# Fitting a nanobody to an acidic helix of a MarR-type protein

The target, an HTH marR-type domain-containing protein from Actinomycetes, poses an awkward chemical problem. One helix mixes exposed carboxylates with small nonpolar side chains, and a neighbouring helix end offers backbone groups beside a phenylalanine and an arginine. A binder has to cover the greasy parts while satisfying the polar ones. All structures and outcomes here are computed, and none has been checked by experiment.

Target sequence: MASILLAMNDAPTDYLSLDSQLCFSIYRASRAVVRSYRPLLDELGLTYPQYLVMLVLWEADEPVPLKFIDSRLGLDSGTLTPLLKRLEKQGFVERRRDPADERRTLASLTADGDALRSRAECIPEAMAEAYEKLGLDLVEFKESLDVLAATPVDVELPWPSEEDFVR

Starting nanobody: EVQLVESGGGLVQAGGSLRLSCAASGSFSGSIVSGWYRQAPGKQRVVVASIGARGLAVYSNSVKGRFTISRDNAKNTVYLQMNSLKPEDTAVYYCWLFTRLGQRYWGQGTQVTVSS

Structure prediction before any mutation:
């Protein structure tokens, strides 16, 4: 039918208006959610990106290649290393050369990192309870976000060529 | 490693129907989202339909009301029922999936040709 911008049909739409941007709504919601985690994660000594790394490692419960963590979190190659270095300095994670391939690094939990798991178990439940008060169908909302994030979108625009700008 | 095999393509007259299947095999952690895209000769690939793990289906405007995506999690298979086919639906149809481990897989494609 109409694009998401046209579906906001209560007023004339300036397609470059910030209020009409789906991407800004997603961006703002993401930041608000991360902010809500801060008091809980402060008790664990973790930032939100570090918390996500720990979630991957707790679930795996074995040493994994750095690429596994990147893939799981959708990170580009330069983002993960600083997070792991910080977690290593905090004593939660260790990094070791992969014995099967000396050019690869494995990340794993220390005893302290593994022990942190039990203290973190309440966080997902507390956040789910807080969000239930909003009246959103959290299961359906999560599935919509998963479909949005996973569906490949290739967009090509008729950008002006270099010749179009030459005068 | 996951392998995707599409089937069900072919030649059909306008107004006809086809059902595409995409079976996933190999070491497999489960799909959280699967879907179809198509590519006509000389054109970019475009998304046709997507389906989430619990059955939420999304369609491009060009196929909404004519195509139905579904999934059978027990068989690791995704289907695309294509009704009221038009010549502009002529393309190679590719299935894809995204796993809970963050991996993306693509099929080899199956040709659909709709004659006028």
């Amino acid at each position: 039918m109409a694009s998401i911008l046209l579906a906001m049909n209560d007023a004339p739409t300036d397609y470059l208006s910030l209020d009409s941007q789906l991407c800004f709504s997603i961006y703002r919601a993401s930041r608000a959610v991360v902010r809500s985690y801060r008091p809980l994660l402060d008790e664990l000594g973790l930032t939100y990106p570090q918390y996500l790394v720990m979630l991957v490692l707790w679930e795996a419960d074995e040493p994994v290649p750095l690429k596994f963590i990147d893939s799981r979190l959708g990170l580009d190659s330069g983002t993960l290393t600083p997070l792991l270095k910080r977690l290593e300095k905090q004593g939660f994670v260790e990094r070791r050369r992969d014995p099967a391939d000396e050019r690869r690094t494995l990340a794993s939990l220390t005893a302290d990192g593994d022990a942190l798991r039990s203290r973190a178990e309440c966080i997902p439940e507390a956040m789910a309870e807080a969000y239930e008060k909003l009246g959103l169908d959290l299961v359906e909302f999560k599935e919509s976000l998963d479909v949005l994030a996973a569906t490949p979108v290739d967009v090509e625009l008729p950008w002006p060529s270099e010749e179009d700008f030459v005068r | 490693e996951v392998q995707l095999v599409e089937s069900g393509g072919g030649l059909v007259q306008a107004g006809g129907s086809l059902r595409l299947s995409c079976a996933a095999s190999g070491s497999f952690s489960g799909s959280i989202v699967s879907g179809w895209y198509r590519q006509a000769p000389g054109k970019q690939r475009v998304v046709v339909a997507s389906i989430g793990a619990r059955g939420l289906a999304v369609y491009s405007n060009s196929v909404k009301g004519r195509f139905t995506i579904s999934r059978d999690n027990a068989k690791n298979t995704v289907y695309l029922q294509m009704n009221s086919l038009k010549p502009e639906d002529t393309a190679v149809y590719y299935c894809w999936l995204f796993t809970r481990l963050g991996q993306r897989y693509w099929g080899q494609g199956t040709q659909v040709t709709v004659s006028s």

Numbering runs sequentially along each chain rather than by an antibody scheme. Initially, the nanobody's CDR1 and CDR2 lie along the target helix from Val139 to Ala150, while CDR3 reaches from Ala150 across to Phe68, Ser71 and Arg72.

## 1. Trp96 to Tyr

Relative to the starting design, Trp96 to Tyr is predicted to bind far worse. At the base of CDR3, the indole covers the target's Ala150, Thr151 and Pro152, whereas the tyrosine variant has no reliable placement. The smaller, more polar ring may be unable to fill that space. Trp96 stays.

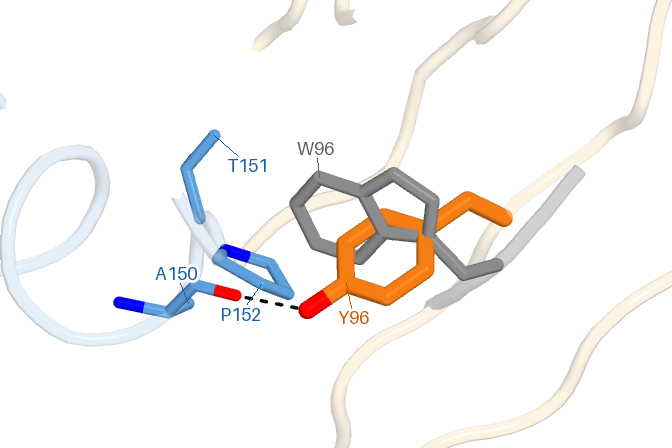
Trp96 to Tyr beside Ala150, Thr151 and Pro152, with the old side chain gray, the new one orange and target residues blue. Throughout, dashed lines are the polar contacts of just the one model drawn; the text follows the consensus of the predictions, so the two can differ.

## 2. Gly102 to Asn

When you put Gly102 to Asn into CDR3, predicted affinity rises. Glycine offers only a backbone hydrogen bond to the target's Ser71. Asparagine bonds to the backbone of Ser71 and Arg72 and rests against Gly74, while the nanobody's Leu101 gains contact with Ser71. A neutral amide plausibly suits the exposed carbonyls of a helix end. This becomes the best design so far.

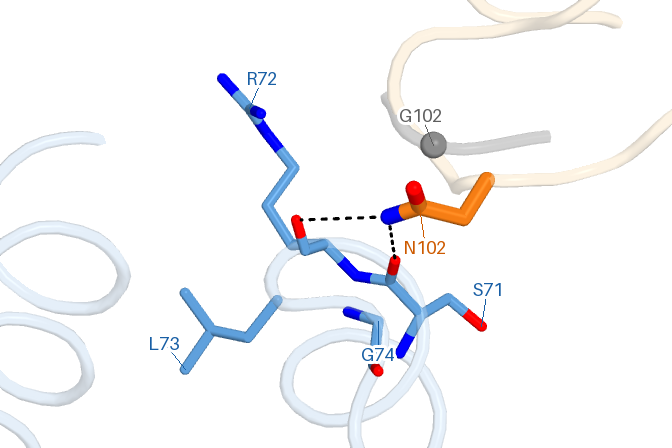
Gly102 to Asn beside target residues Ser71 to Gly74.

## 3. Asn102 to Asp

The Asn102 to Asp variant is severely impaired in modelled binding. Contact with the target's Gly74 survives, but the bonds to Ser71 and Arg72 vanish, as does one from the nanobody's Arg104 to the Ala149 backbone. Aspartate has nearly the same shape, so the likely trouble is a negative charge facing carbonyl oxygens.

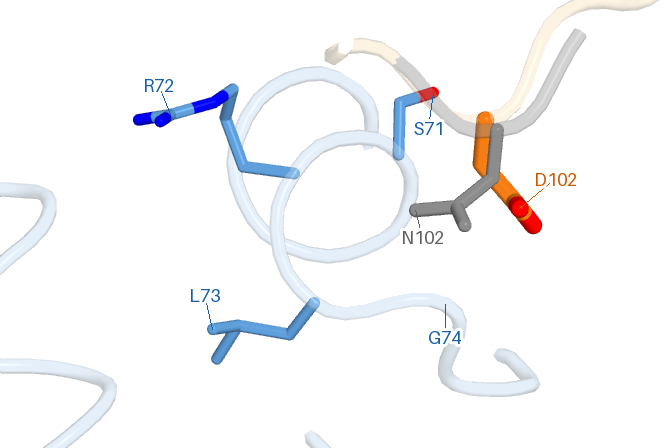
Asn102 to Asp beside target residues Ser71 to Gly74.

## 4. Asn102 to Glu

Asn102 to Glu is expected to come out behind the best design so far. Glutamate makes none of the amide's hydrogen bonds and only grazes the target's Ser71, Leu73 and Gly74. Its extra length may let the charge swing away, explaining a milder penalty than aspartate's. Asn102 stays.

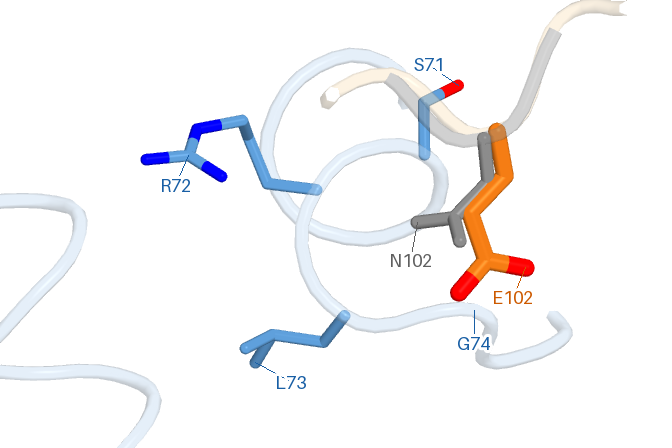
Asn102 to Glu beside target residues Ser71 to Gly74.

## 5. Gly52 to Ala and Leu56 to Phe

Against the best design so far, Gly52 to Ala with Leu56 to Phe is predicted to bind better. In CDR2, Ala52 leans on the target's Glu143, which glycine hardly reaches. Phe56 keeps leucine's contacts with Glu143 and Ser144 and extends to Glu140. Elsewhere, the nanobody's Arg104 gains Pro152, Gln44 releases Glu156, and Asn102 leaves Gly74. Fuller coverage of the helix probably helps, though neither mutation can take sole credit. Both are carried forward.

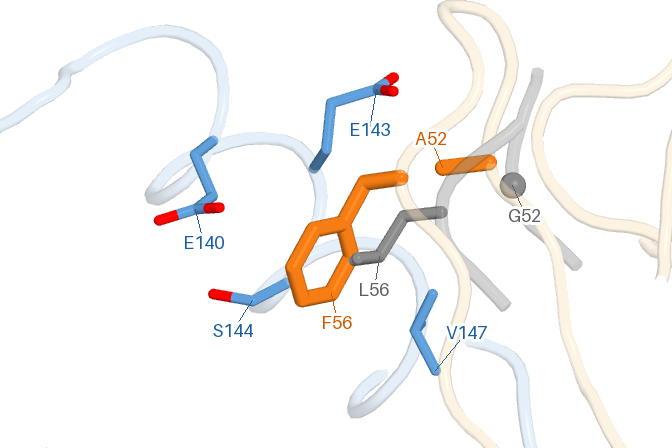
Leu56 to Phe and Gly52 to Ala beside the target's Glu140, Glu143, Ser144 and Val147.

## 6. Asn102 to Gly

Returning Asn102 to Gly lowers predicted affinity. In this background asparagine bonds to the target's Ser71 backbone, which glycine merely brushes. The amide evidently still contributes after the CDR2 changes, and it is kept.

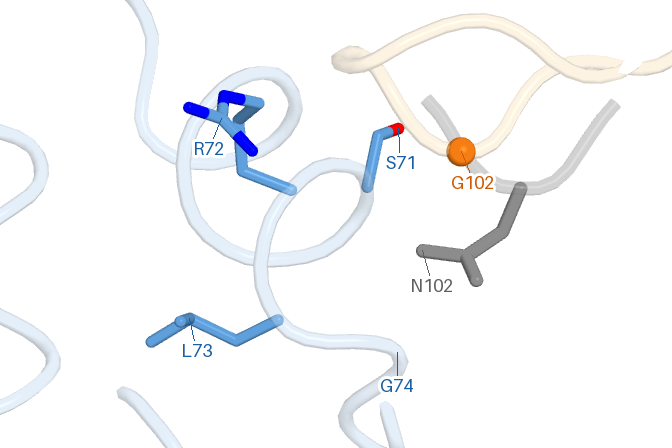
Asn102 to Gly beside target residues Ser71 to Gly74.

## 7. Phe56 to Glu

In predicted binding, the Phe56 to Glu variant is badly impaired. The backbone bond to the target's Glu143 persists, but contact with Ser144 goes, and a carboxylate now sits near Glu140 where the ring lay. Repulsion probably compounds the lost packing.

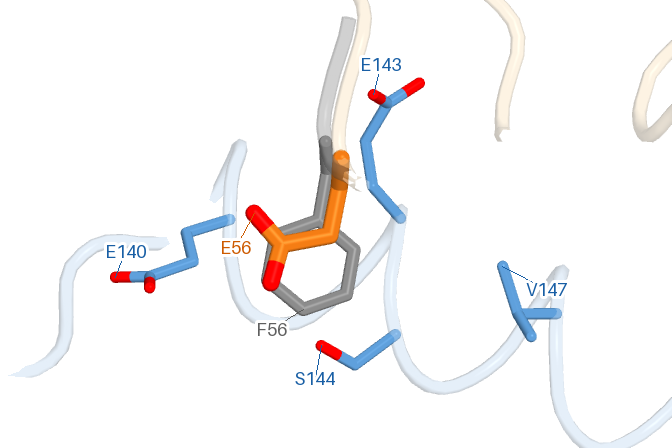
Phe56 to Glu beside the target's Glu140, Glu143 and Ser144.

## 8. Phe56 to Asn

Phe56 to Asn is expected to fall behind the best design so far. Asparagine holds on to the target's Glu143 and hydrogen-bonds to Ser144, and the nanobody's Gln44 regains Glu156, but Glu140 is uncovered. These polar gains apparently cannot replace a bulky nonpolar surface. Phe56 stays.

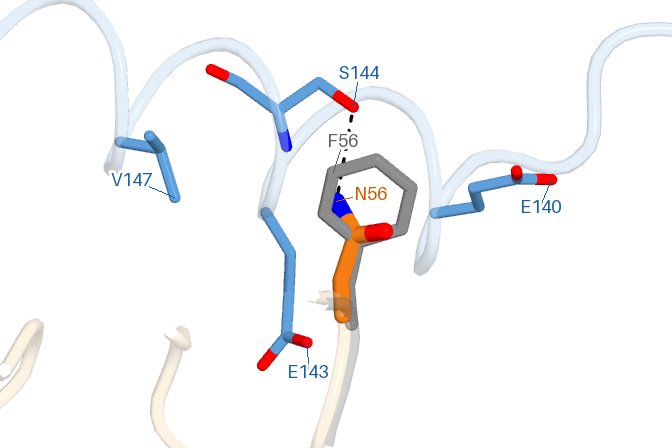
Phe56 to Asn beside the target's Glu140, Glu143 and Ser144.

## 9. Leu101 to Lys

Compared with the best design so far, Leu101 to Lys is predicted to bind worse. This CDR3 leucine nestles against the target's Phe68, Ser71 and Arg72. Lysine keeps Phe68 and makes a backbone bond to Ser71 but loses Arg72, whose positive charge may discourage its approach. Leu101 stays.

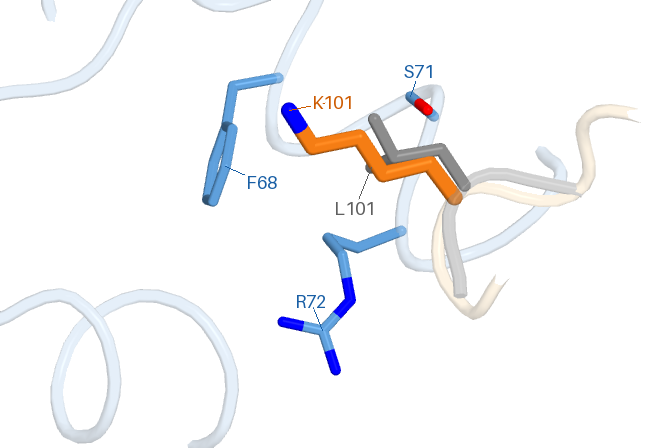
Leu101 to Lys beside the target's Phe68, Ser71 and Arg72.

## 10. Val33 to Met

With Val33 to Met in CDR1, computed affinity falls sharply. Both side chains touch the target's Asp146, Val147 and Ala150, but with methionine, the nanobody's Ala52 loses its contact with Glu143, and Ala53 and Arg54 lose their backbone bonds to it. The longer side chain may wedge CDR2 off the helix. Val33 stays.

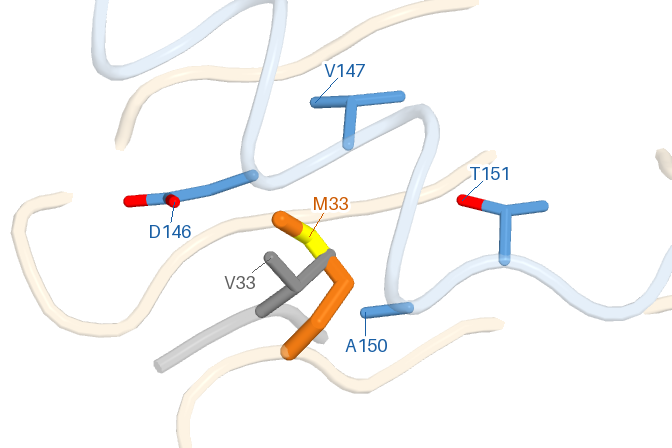
Val33 to Met beside the target's Asp146, Val147 and Ala150.

## 11. Ala52 to Gly and Phe98 to Tyr

The variant combining Ala52 to Gly with Phe98 to Tyr is impaired in modelled binding. Glycine largely gives up the target's Glu143, while either ring at CDR3 position 98 sits on Ala150. The missing methyl is the visible loss, but the added hydroxyl could also cost something. Neither mutation is kept.

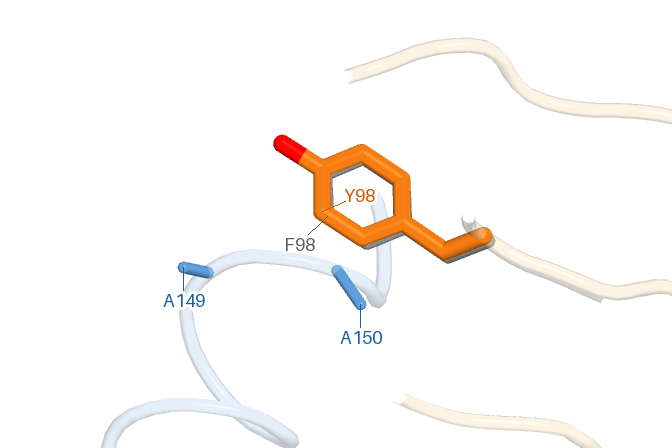
Phe98 to Tyr beside the target's Ala149 and Ala150.

## 12. Phe98 to Leu

Phe98 to Leu is expected to trail the best design so far. Leucine still meets the target's Ala150, but the nanobody's Arg104 loses Pro152. The ring may help brace CDR3, although the contacts offer only a hint of this. Phe98 stays.

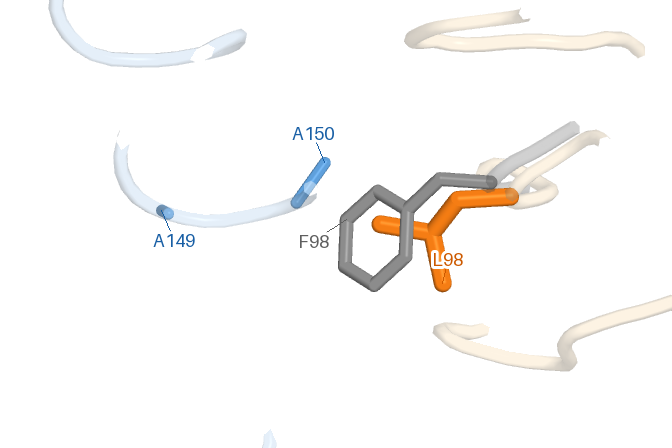
Phe98 to Leu beside the target's Ala149 and Ala150.

## 13. Phe56 to Ile and Leu101 to Phe

Relative to the best design so far, Phe56 to Ile with Leu101 to Phe is predicted to bind about the same. Ile56 keeps the target's Glu140 and Glu143 but loses Ser144, and Phe101 meets the same residues as leucine. Both positions seem to accept other hydrophobes, unless a gain masks a loss. Neither mutation is adopted.

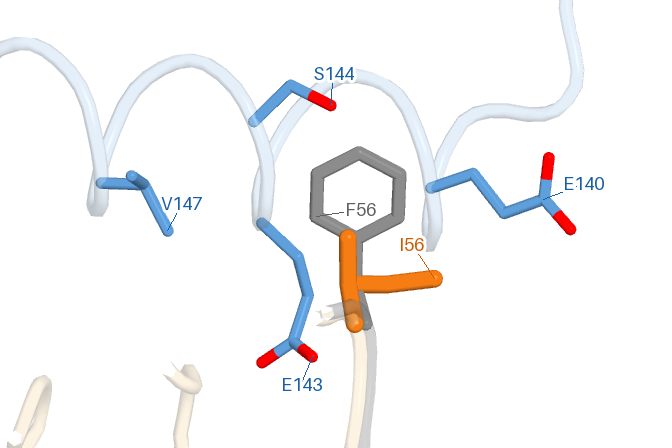
Phe56 to Ile beside the target's Glu140, Glu143 and Ser144.

## 14. Phe56 to Tyr

When you put Phe56 to Tyr into the nanobody, predicted affinity roughly holds. Tyrosine preserves the ring's contacts and adds the target's Val147, while the salt bridge from the nanobody's Arg100 to Glu59 disappears. The hydroxyl appears tolerated without net benefit, so Phe56 remains.

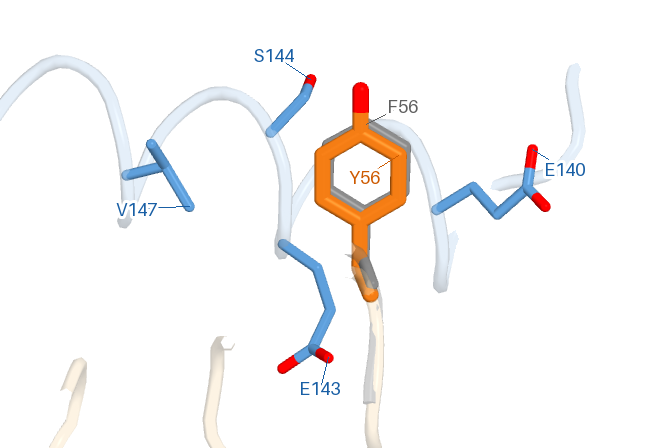
Phe56 to Tyr beside the target's Glu140, Glu143, Ser144 and Val147.

## 15. Ser50 to Arg and Ala52 to Thr

The variant carrying Ser50 to Arg and Ala52 to Thr is severely impaired in predicted binding. In the best design so far, these CDR2 residues face the helix, Ser50 skimming the target's Val147 and Thr151, and Ala52 touching Glu143. The variant finds no dependable binding position. Crowding is plausible, but either mutation could be responsible, and both are dropped.

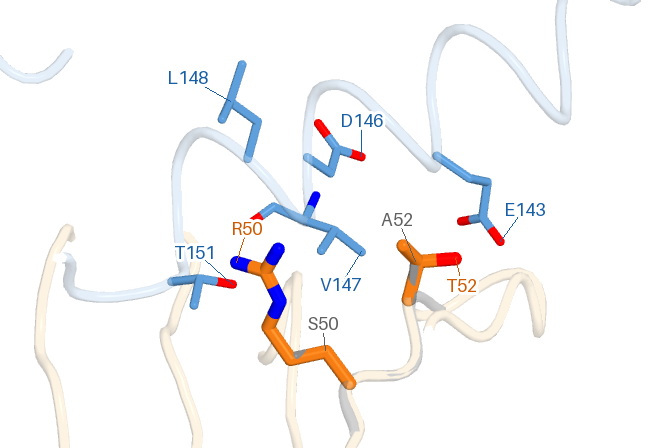
Ser50 to Arg and Ala52 to Thr, laid onto the earlier design's pose, beside the target's Glu143, Asp146, Val147 and Thr151.

## 16. Ala53 to Thr

Ala53 to Thr is expected to come out about level with the best design so far. Either CDR2 residue bonds to the target's Glu143 through its backbone, which probably explains why the side chain matters little. Ala53 is retained.

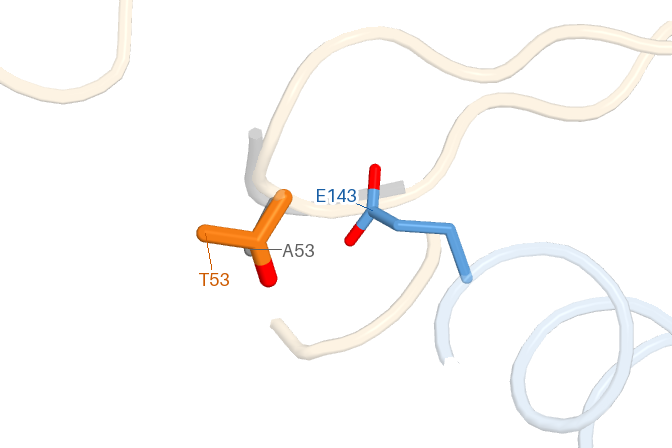
Ala53 to Thr beside the target's Glu143.

## 17. Ala53 to Tyr and Asn102 to His

Against the best design so far, Ala53 to Tyr with Asn102 to His is predicted to bind about equally well. Tyr53 keeps the backbone bond to the target's Glu143. His102 trades the Ser71 bond for contact with Leu73 and Gly74, so packing may substitute for that bond, though compensation by Tyr53 cannot be excluded. Neither mutation is kept.

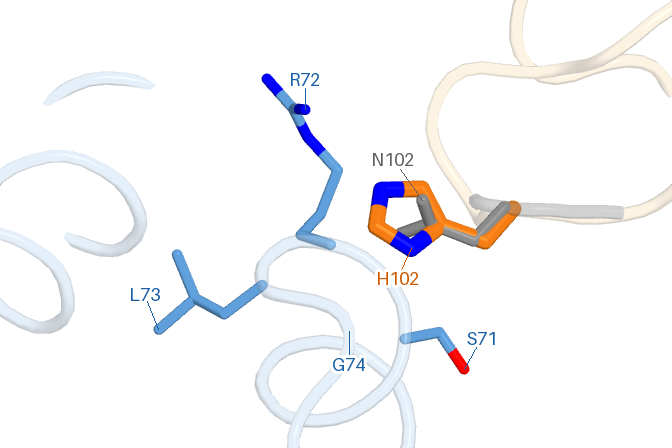
Asn102 to His beside target residues Ser71 to Gly74.

## What this target wants

The best overall is design 5, carrying Gly52 to Ala, Leu56 to Phe and Gly102 to Asn. It is predicted to bind far better than the starting nanobody, with moderate confidence in the modelled interface.

Final sequence: EVQLVESGGGLVQAGGSLRLSCAASGSFSGSIVSGWYRQAPGKQRVVVASIAARGFAVYSNSVKGRFTISRDNAKNTVYLQMNSLKPEDTAVYYCWLFTRLNQRYWGQGTQVTVSS

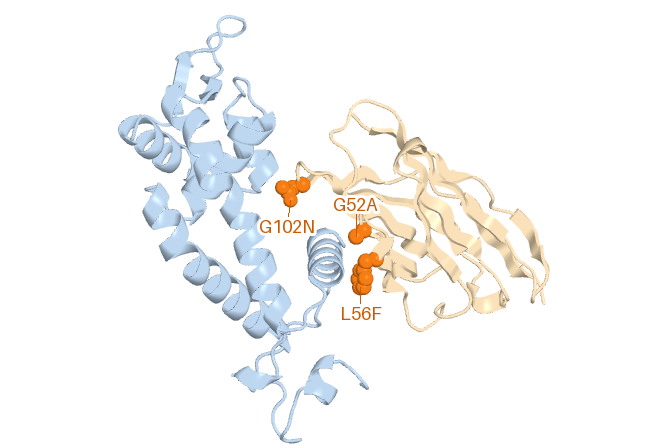
The final complex, with the target pale blue, the nanobody pale orange and side chains that differ from the start as orange spheres.

Along the acidic helix, the predictions favor a CDR2 whose backbone, from position 53 to 56, grips the target's Glu143. Position 53 tolerates larger side chains, while 56 does best with a bulky, largely nonpolar one such as Phe or Tyr. Compact Val33 is preferred, and Ser50 and Ala52 are safest left small. Around the target's Ala150, the predictions favor keeping the nanobody's Trp96 and Phe98.

At the other helix end, they favor a hydrophobe at nanobody position 101 against Phe68 and Arg72, and asparagine at 102 for the Ser71 backbone, with histidine a possible alternative. The substitutions to avoid are acids at 56 or 102, a small polar residue at 56, lysine at 101, smaller replacements for Trp96 or Phe98, and extra bulk that could lift CDR2 from the helix.